# Fitting a nanobody to a helix on a TIGR01244 family phosphatase

A helix that mixes leucines with charged residues poses a chemical problem. A binder has to cover the nonpolar side chains while giving the nearby charges either a partner or access to water. Such a helix forms the middle of this site on a TIGR01244 family phosphatase from Pseudomonadota, and the binder is a nanobody. Every structure and binding change described here is a computer prediction rather than an experimental observation.

Target, possibly one domain of the protein: MSFQQLSSNFAVAGQISVEDLTPIAQAGFKSIICNRPDNEGPDQTNFSIIENAAKALGLQTRYLPAISGQVSSDHGHAMALLLKELPGPVLAYCRSGARSTNIWQLAQQSDSL

Starting nanobody: QVQLVESGGALVQPGGSLRLSCAASGFTVSTAVVRWYRQAPGKEREWVAGMIFRLGIASYEDSVKGRFTISRDDARNTVYLQMNSLKPEDTAVYYCNVLSRGNYWGQGTQVTVSS

Predicted complex (target, then binder):
């Protein structure tokens, strides 16, 4: 339920659940990106469950998992492509939001290389 | 040196299909970030599609989604853009772009969709 705004069009959060999706849509987000690999933690709602419930609310979703400690420039490039495609504002999430933040920072550098 | 050569552009009728090729030398496409751009007469070059092959992540501009698909042939070190259900609005010069150790562009291939 708590989000950290990183730009006017992008925010990050920790793990979300199905119950969070209605508040997310009501906050004006149009797309969700999952950066957390399925089955990473015991209290985790896996991506397909989020994806199915989000579709019913008109939210687009994409899966871009990154293993903790293994965020790379490829993840940044992938995020940059997804942000070109997906309607904003976009919410990205992982366990705590830290991976999503790192990936977004790398995405901001993608076209400059 | 790194070189990209696009081919496969042609004149086709609306509803037709084309497959564009982007043949690469000097680097391996299977680990690259590949993007396709197009430029219609009198317009700015615009992004069409992209692929991160290492992650299996593809992205497509809304007007081409469901009609265009990026693929590759590793044996020929070549990337493809399969274009189906072509429309007059798809008329443009198509450019292959590869981001690897540098940012590389091909010379473009002309696609014309007209009856």
């Amino acid at each position: 339920m708590s989000f950290q705004q990183l730009s006017s069009n992008f925010a990050v959060a920790g793990q979300i659940s199905v119950e969070d999706l209605t508040p997310i849509a009501q906050a004006g987000f149009k797309s969700i990106i999952c950066n957390r690999p399925d089955n990473e933690g015991p209290d985790q709602t896996n991506f397909s469950i989020i994806e199915n419930a989000a579709k019913a609310l008109g939210l687009q979703t994409r899966y871009l998992p990154a293993i903790s400690g293994q965020v790379s420039s490829d993840h940044g490039h992938a995020m940059a492509l997804l942000l070109k495609e997906l309607p904003g504002p976009v919410l990205a999430y992982c366990r705590s939001g830290a991976r999503s933040t790192n990936i977004w920072q790398l995405a901001q550098q993608s076209d400059s290389l | 040196q790194v070189q990209l050569v696009e081919s496969g552009g042609a004149l086709v009728q609306p509803g037709g299909s084309l497959r564009l090729s982007c043949a690469a030398s000097g680097f391996t496409v299977s680990t690259a970030v590949v993007r396709w751009y197009r430029q219609a007469p009198g317009k700015e070059r615009e992004w069409v599609a992209g692929m991160i092959f290492r992650l299996g992540i593809a992205s497509y501009e809304d007007s081409v989604k469901g009609r265009f698909t990026i693929s590759r042939d590793d044996a020929r070190n070549t990337v493809y853009l399969q274009m189906n259900s072509l429309k007059p609005e798809d008329t443009a010069v198509y450019y292959c772009n590869v981001l690897s150790r540098g940012n590389y562009w091909g010379q473009g291939t002309q696609v014309t969709v007209s009856s």

Residues are numbered sequentially along each chain, without an antibody numbering scheme. The target's helical face runs from D74 to E85, flanked by R62 in a strand, L64 in a loop and the chain's tail, S110 to L113. The nanobody meets it with framework residues and its three variable loops, CDR1 to CDR3. Each trial makes one substitution in the current lead, the best design so far, and is judged against it.

## CDR3 and the far end of CDR2

Trial 1. What happens when L99N puts a polar amide in CDR3?

Result: Predicted binding is reduced. The binder's L99 rests against target H77, whereas asparagine only grazes H77 and D111. The binder's R35 also loses contact with target L81. A nonpolar side chain seems to suit this spot better than an amide, which costs more to take out of water.

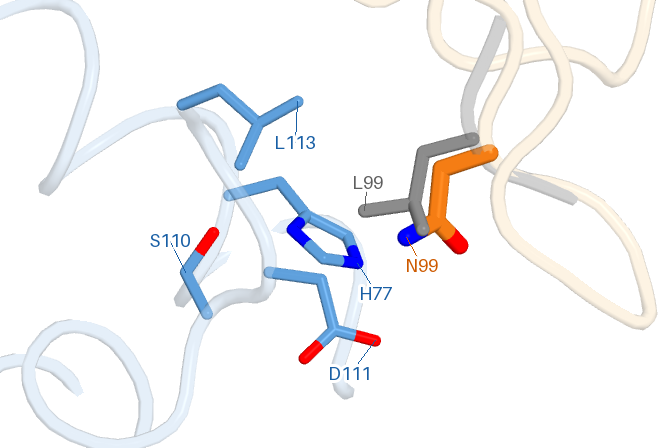
L99N is shown near target H77, S110, D111 and L113, with the old side chain gray, the new one orange and target residues blue. In every panel, a dashed line is a polar contact in that particular model; the description keeps to bonds found in a majority of the models.

Trial 2. How does the design fare with A58S, which adds a hydroxyl in CDR2?

Result: It ranks better, and A58S enters the current lead. The alanine only skims target R62 and E85, while the serine hydrogen-bonds to R62 through its own backbone. Since the hydroxyl does not make that bond, serine may help indirectly, by settling the local backbone in a useful position.

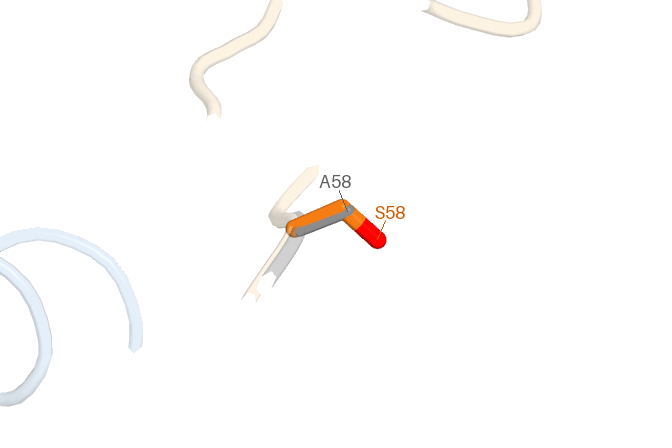
A58S is shown in close-up, with no target residue near enough to be drawn.

Trial 3. What does an aromatic ring bearing a hydroxyl, L99Y, do in CDR3?

Result: The variant is predicted to bind more weakly. Tyrosine lies against target H77 just as leucine does, so the contacts do not explain the loss. Like asparagine, though, it brings a polar group to this position.

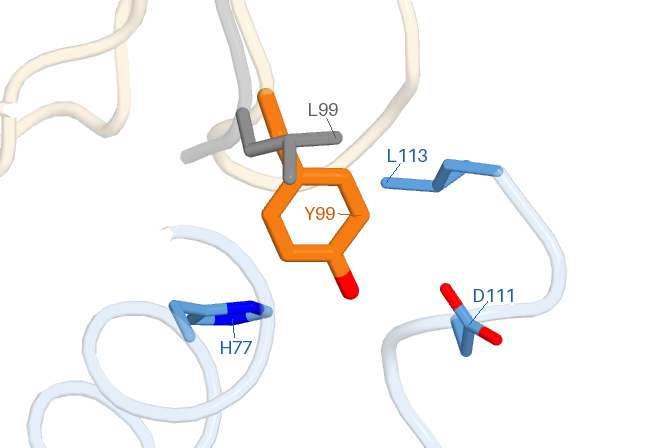
L99Y is shown with target H77, D111 and L113.

Trial 4. What follows from trading a hydroxyl for an amide in CDR2 with S59N?

Result: The design ranks far worse, and its placement on the target is too uncertain to read contacts from. In the current lead, S59 nestles against target L81 and E85, hydrogen-bonding to the backbone of L81 and to E85. Asparagine can also form hydrogen bonds, but its greater size and different geometry may not fit so close to the helix.

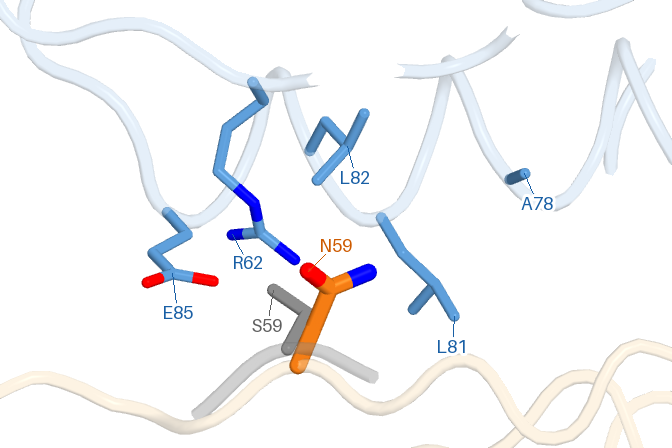
S59N is laid onto the earlier design's pose, beside target R62, A78, L81, L82 and E85.

Trial 5. How does a longer polar side chain, S58Q, perform in CDR2?

Result: Predicted binding is reduced. Glutamine keeps the backbone hydrogen bond to target R62, so that bond alone cannot account for serine's advantage. The longer side chain finds no additional partner on the target.

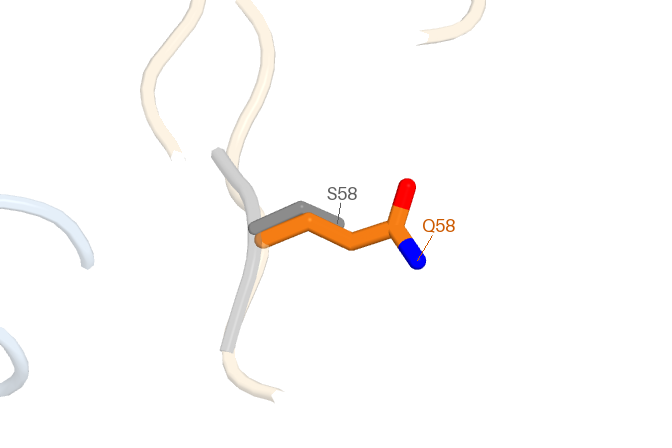
S58Q is shown in a view with no target residue close enough to include.

Trial 6. What is the effect of a plain aromatic ring in CDR3, L99F?

Result: Predicted binding is essentially unchanged, and the current lead keeps L99. Phenylalanine covers target H77 as leucine does. A ring is therefore tolerated, which points to the hydroxyl as tyrosine's likely drawback.

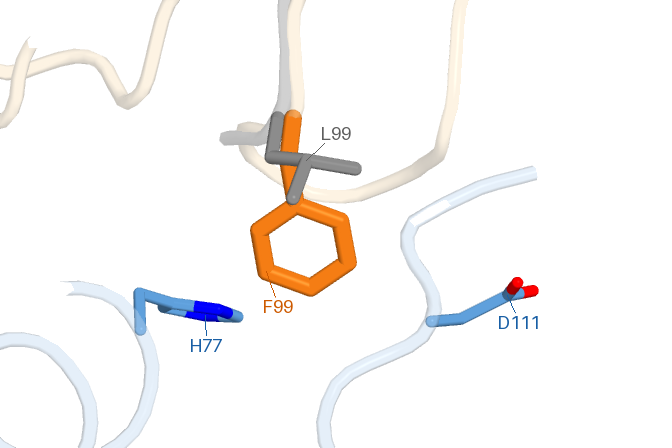
L99F is shown alongside target H77 and D111.

## The loops around the helix and tail

Trial 7. What happens when R101G removes a long, charged side chain from CDR3?

Result: Predicted binding is improved, and R101G joins A58S in the current lead. Neither residue makes lasting contact with the target, so the contacts offer no explanation. Glycine might let the loop adopt a more comfortable shape, or losing the positive charge might help.

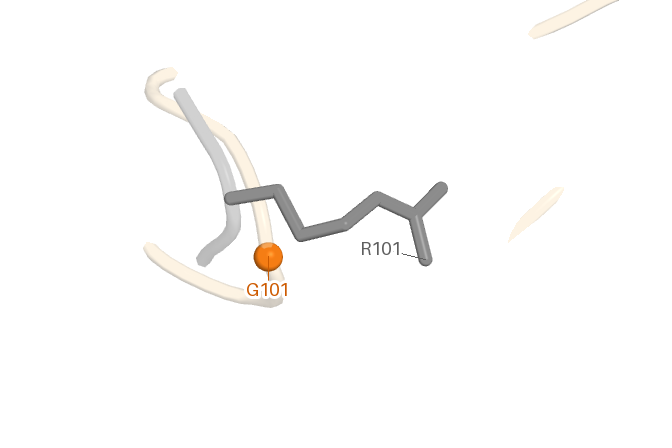
R101G is shown with no target residue within drawing range.

Trial 8. How does the design respond to R35H in CDR1?

Result: It is predicted to bind far worse. The binder's R35 lies against target L81 and D111 and forms a salt bridge, a pairing of opposite charges, with D111. Histidine, shorter and mostly neutral, keeps only the L81 contact. The backbone hydrogen bond from binder Y60 to target E85 also goes, as does the contact of binder L99 with target H77. These scattered losses suggest a disturbance of the wider fit.

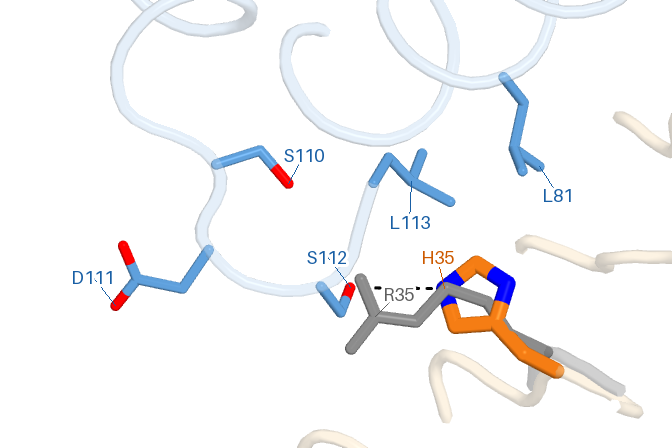
R35H is shown with target L81 and the tail residues S110 to L113.

Trial 9. What comes of S58T, which keeps the CDR2 hydroxyl and adds a methyl group?

Result: The variant ranks worse. The backbone hydrogen bond to target R62 remains, and binder R35 even gains one to the backbone of target D111, so the contacts do not account for the decline. Serine outranks alanine, glutamine and threonine here, perhaps because a small, unbranched polar residue best suits the local backbone.

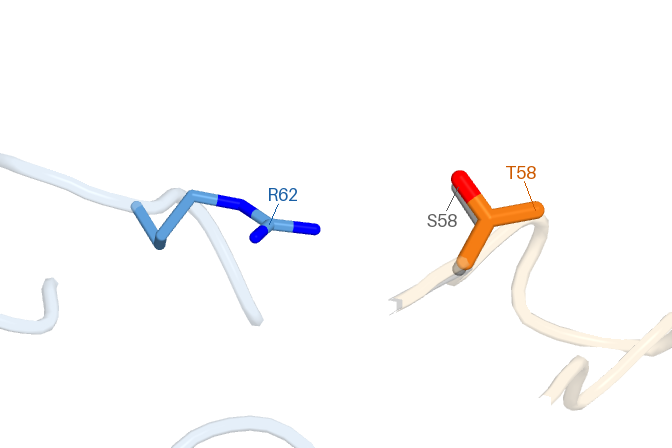
S58T is shown next to target R62.

Trial 10. What does trimming one carbon from a CDR2 side chain, I52V, do?

Result: The design is predicted to bind more tightly, and the current lead now carries A58S, R101G and I52V. Isoleucine touches target D74, H77, A78 and L81, and valine keeps these contacts except for L81. The smaller branched side chain may let the loop sit more comfortably on the helix. Touching more residues does not necessarily mean fitting better.

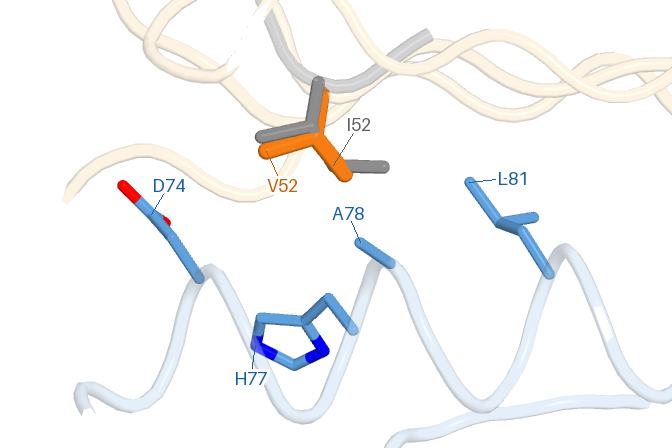
I52V is shown against target D74, H77, A78 and L81.

Trial 11. How does a branched nonpolar residue in CDR1, R35I, compare?

Result: It ranks about the same, so R35 stays. In the current lead, arginine touches target L81 and D111 and hydrogen-bonds to the D111 backbone. Isoleucine meets target L113 instead. Binder Y37 gains a hydrogen bond to the backbone of target S112, and binder N97 also bonds to S112, while binder S59 loses its packing against target E85.

The new hold on the tail plausibly offsets what is lost, a compensation that histidine does not achieve. A positive charge at position 35 thus appears dispensable.

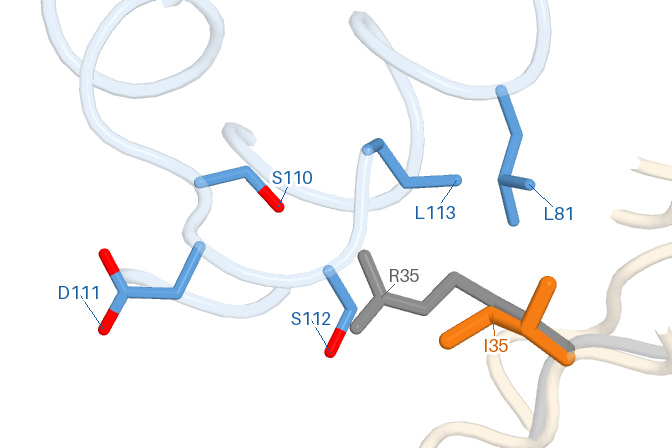
R35I is shown near target L81, S110, D111, S112 and L113.

## The surface facing target H77 to E85

Trial 12. What happens when S59K brings a positive charge into CDR2?

Result: Predicted binding is greatly reduced. Lysine forms a salt bridge with target E85 and touches L81 and L82, but it gives up serine's bond to the L81 backbone and comes close to the like charge of target R62. Binder R35 parts from target L81, binder I57 parts from target L64, and binder S58 loses its bond to R62. Bulk and repulsion probably outweigh the new charge pair.

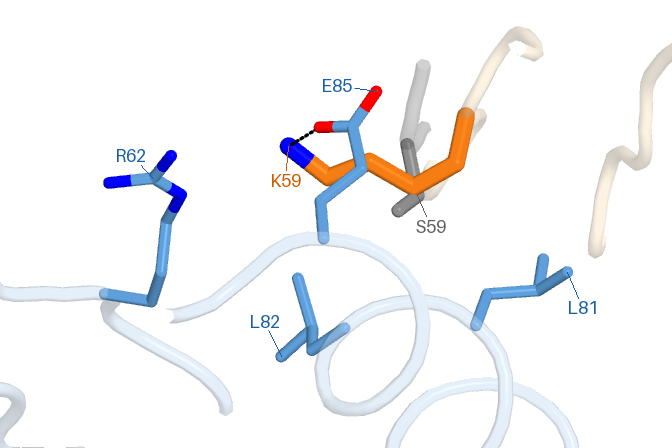
S59K is shown among target R62, L81, L82 and E85.

Trial 13. What is the effect of giving a CDR2 glycine a small side chain with G50S?

Result: The design ranks far worse. Glycine only brushes target L81, while serine presses against it. Binder R35 and W47 both lose L81, with W47 gaining target L113, and binder I57 moves from target L64 to L81. The absence of a side chain at position 50 seems to leave room for L81 to settle among its other partners.

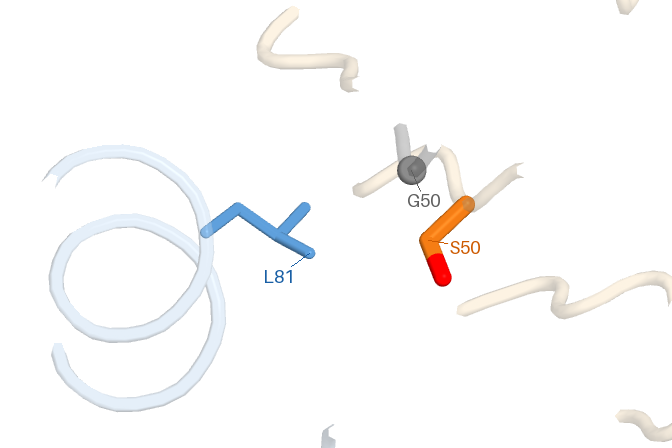
G50S is shown beside target L81.

Trial 14. How does arginine fare in CDR2, as S59R?

Result: This variant is predicted to bind much more weakly. Like lysine, arginine pairs with target E85 but approaches target R62 and lacks the bond to the L81 backbone. Binder R35 loses target L81, and binder I57 loses target L64 and L82. Again, a salt bridge appears unable to pay for disrupted packing nearby.

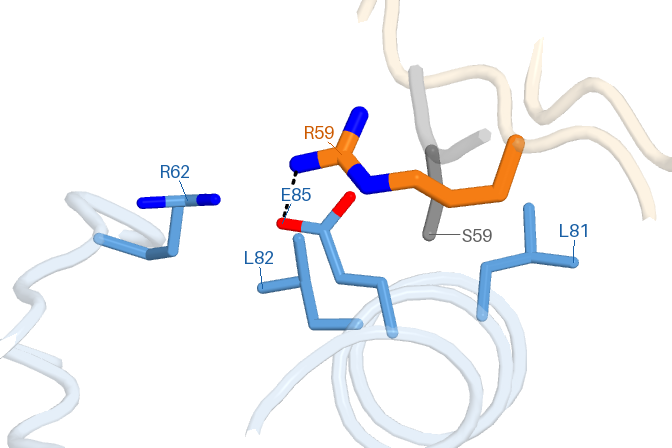
S59R is shown with target R62, L81, L82 and E85.

Trial 15. What does moving the branch point of a CDR3 side chain, L99I, change?

Result: Predicted binding stays about level, and L99 is retained. Isoleucine makes only slight contact with target H77, so close packing there seems unnecessary. Leucine, phenylalanine and isoleucine all outperform or match the alternatives at this position, suggesting that nonpolar character matters more than exact shape.

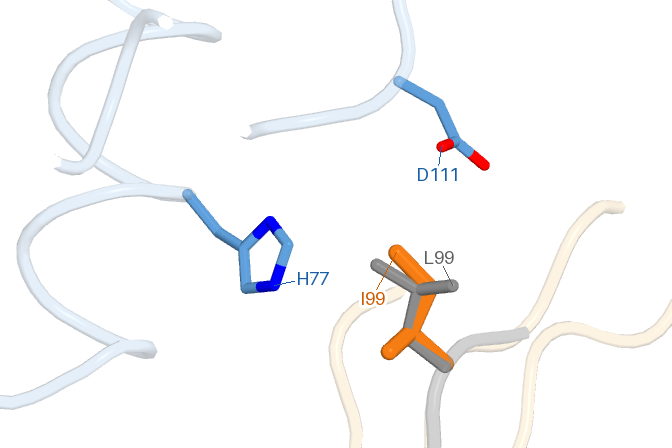
L99I is shown near target H77 and D111.

Trial 16. What follows from placing a branched nonpolar side chain in CDR2 with G50V?

Result: The design is predicted to bind far worse, and no reliable arrangement of the complex emerges. Valine might seem a natural partner for target L81, which glycine scarcely reaches. Yet both polar serine and nonpolar valine fare badly, so the likely problem is space, or a backbone shape that needs glycine.

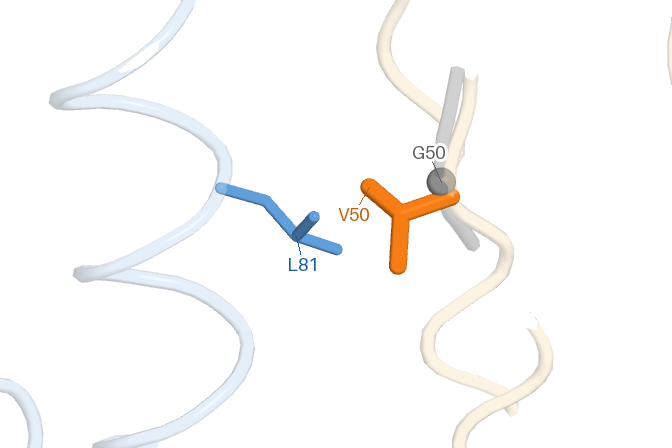
G50V is overlaid on the earlier design's pose, next to target L81.

Trial 17. How does the design respond to an imidazole ring in CDR2, S59H?

Result: Predicted binding is sharply reduced. Histidine lies against target L81, K84 and E85 without serine's hydrogen bonds. Binder I57 gains target L81 while binder R35 loses it, and the backbone bonds from binder S58 and Y60 to target R62 and E85 disappear. Because neutral asparagine and mostly neutral histidine also rank far worse, repulsion cannot be the whole story at position 59. Every replacement tried is larger than serine.

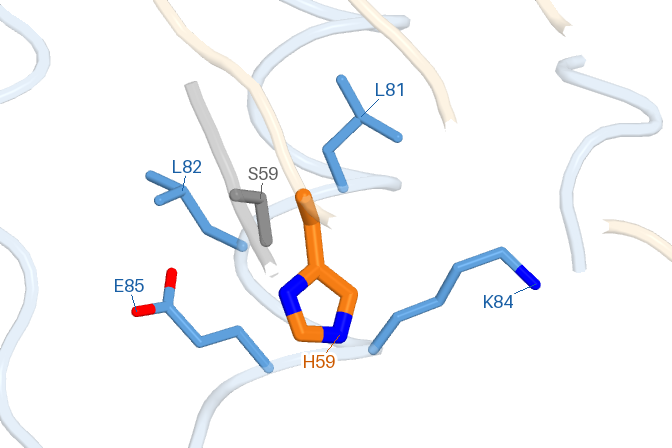
S59H is shown with target L81, L82, K84 and E85.

## The complete interface

The best design carries I52V, A58S and R101G. It ranks far better than the starting nanobody, and its interface is modelled with confidence.

Final nanobody: QVQLVESGGALVQPGGSLRLSCAASGFTVSTAVVRWYRQAPGKEREWVAGMVFRLGISSYEDSVKGRFTISRDDARNTVYLQMNSLKPEDTAVYYCNVLSGGNYWGQGTQVTVSS

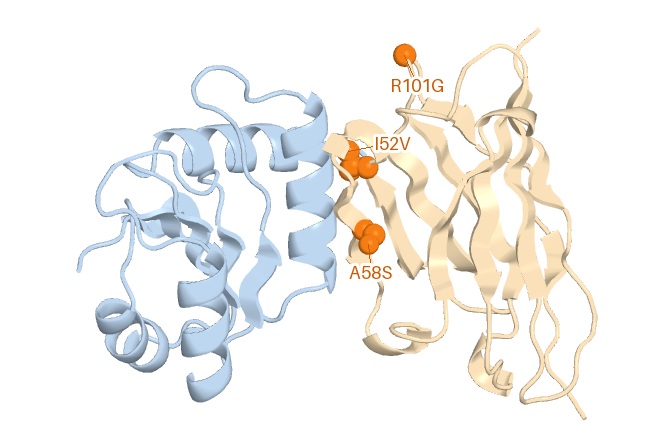
The whole final complex is shown with the target pale blue, the binder pale orange and the side chains that differ from the start as orange spheres.

## What this target wants from a binder

The predictions favor a close, largely nonpolar cover for the helix. Binder V33, V52 and L99 meet target H77, R35 and W47 meet L81, and I57 spans L64, A78 and L82. Valine is preferred to isoleucine at 52. Position 99 accepts leucine, isoleucine or phenylalanine, while asparagine and tyrosine rank worse.

Polar contacts frame this cover. Binder R54 pairs with target D74 and binder K65 with target E85, though neither position is varied in these trials. Serine is favored at 59, where it bonds to E85 and the L81 backbone, and at 58, whose backbone bonds to target R62. At the target's tail, binder R35 and N103 bond to D111, while Y37 and R45 touch L113. Isoleucine serves about as well as arginine at 35, but histidine does not. Away from direct contact, glycine is favored over arginine at 101.

Above all, the predictions favor keeping glycine at 50 and serine at 59. Added bulk at either position, close to target L81, is the thing to avoid, even when it offers a new contact or a salt bridge.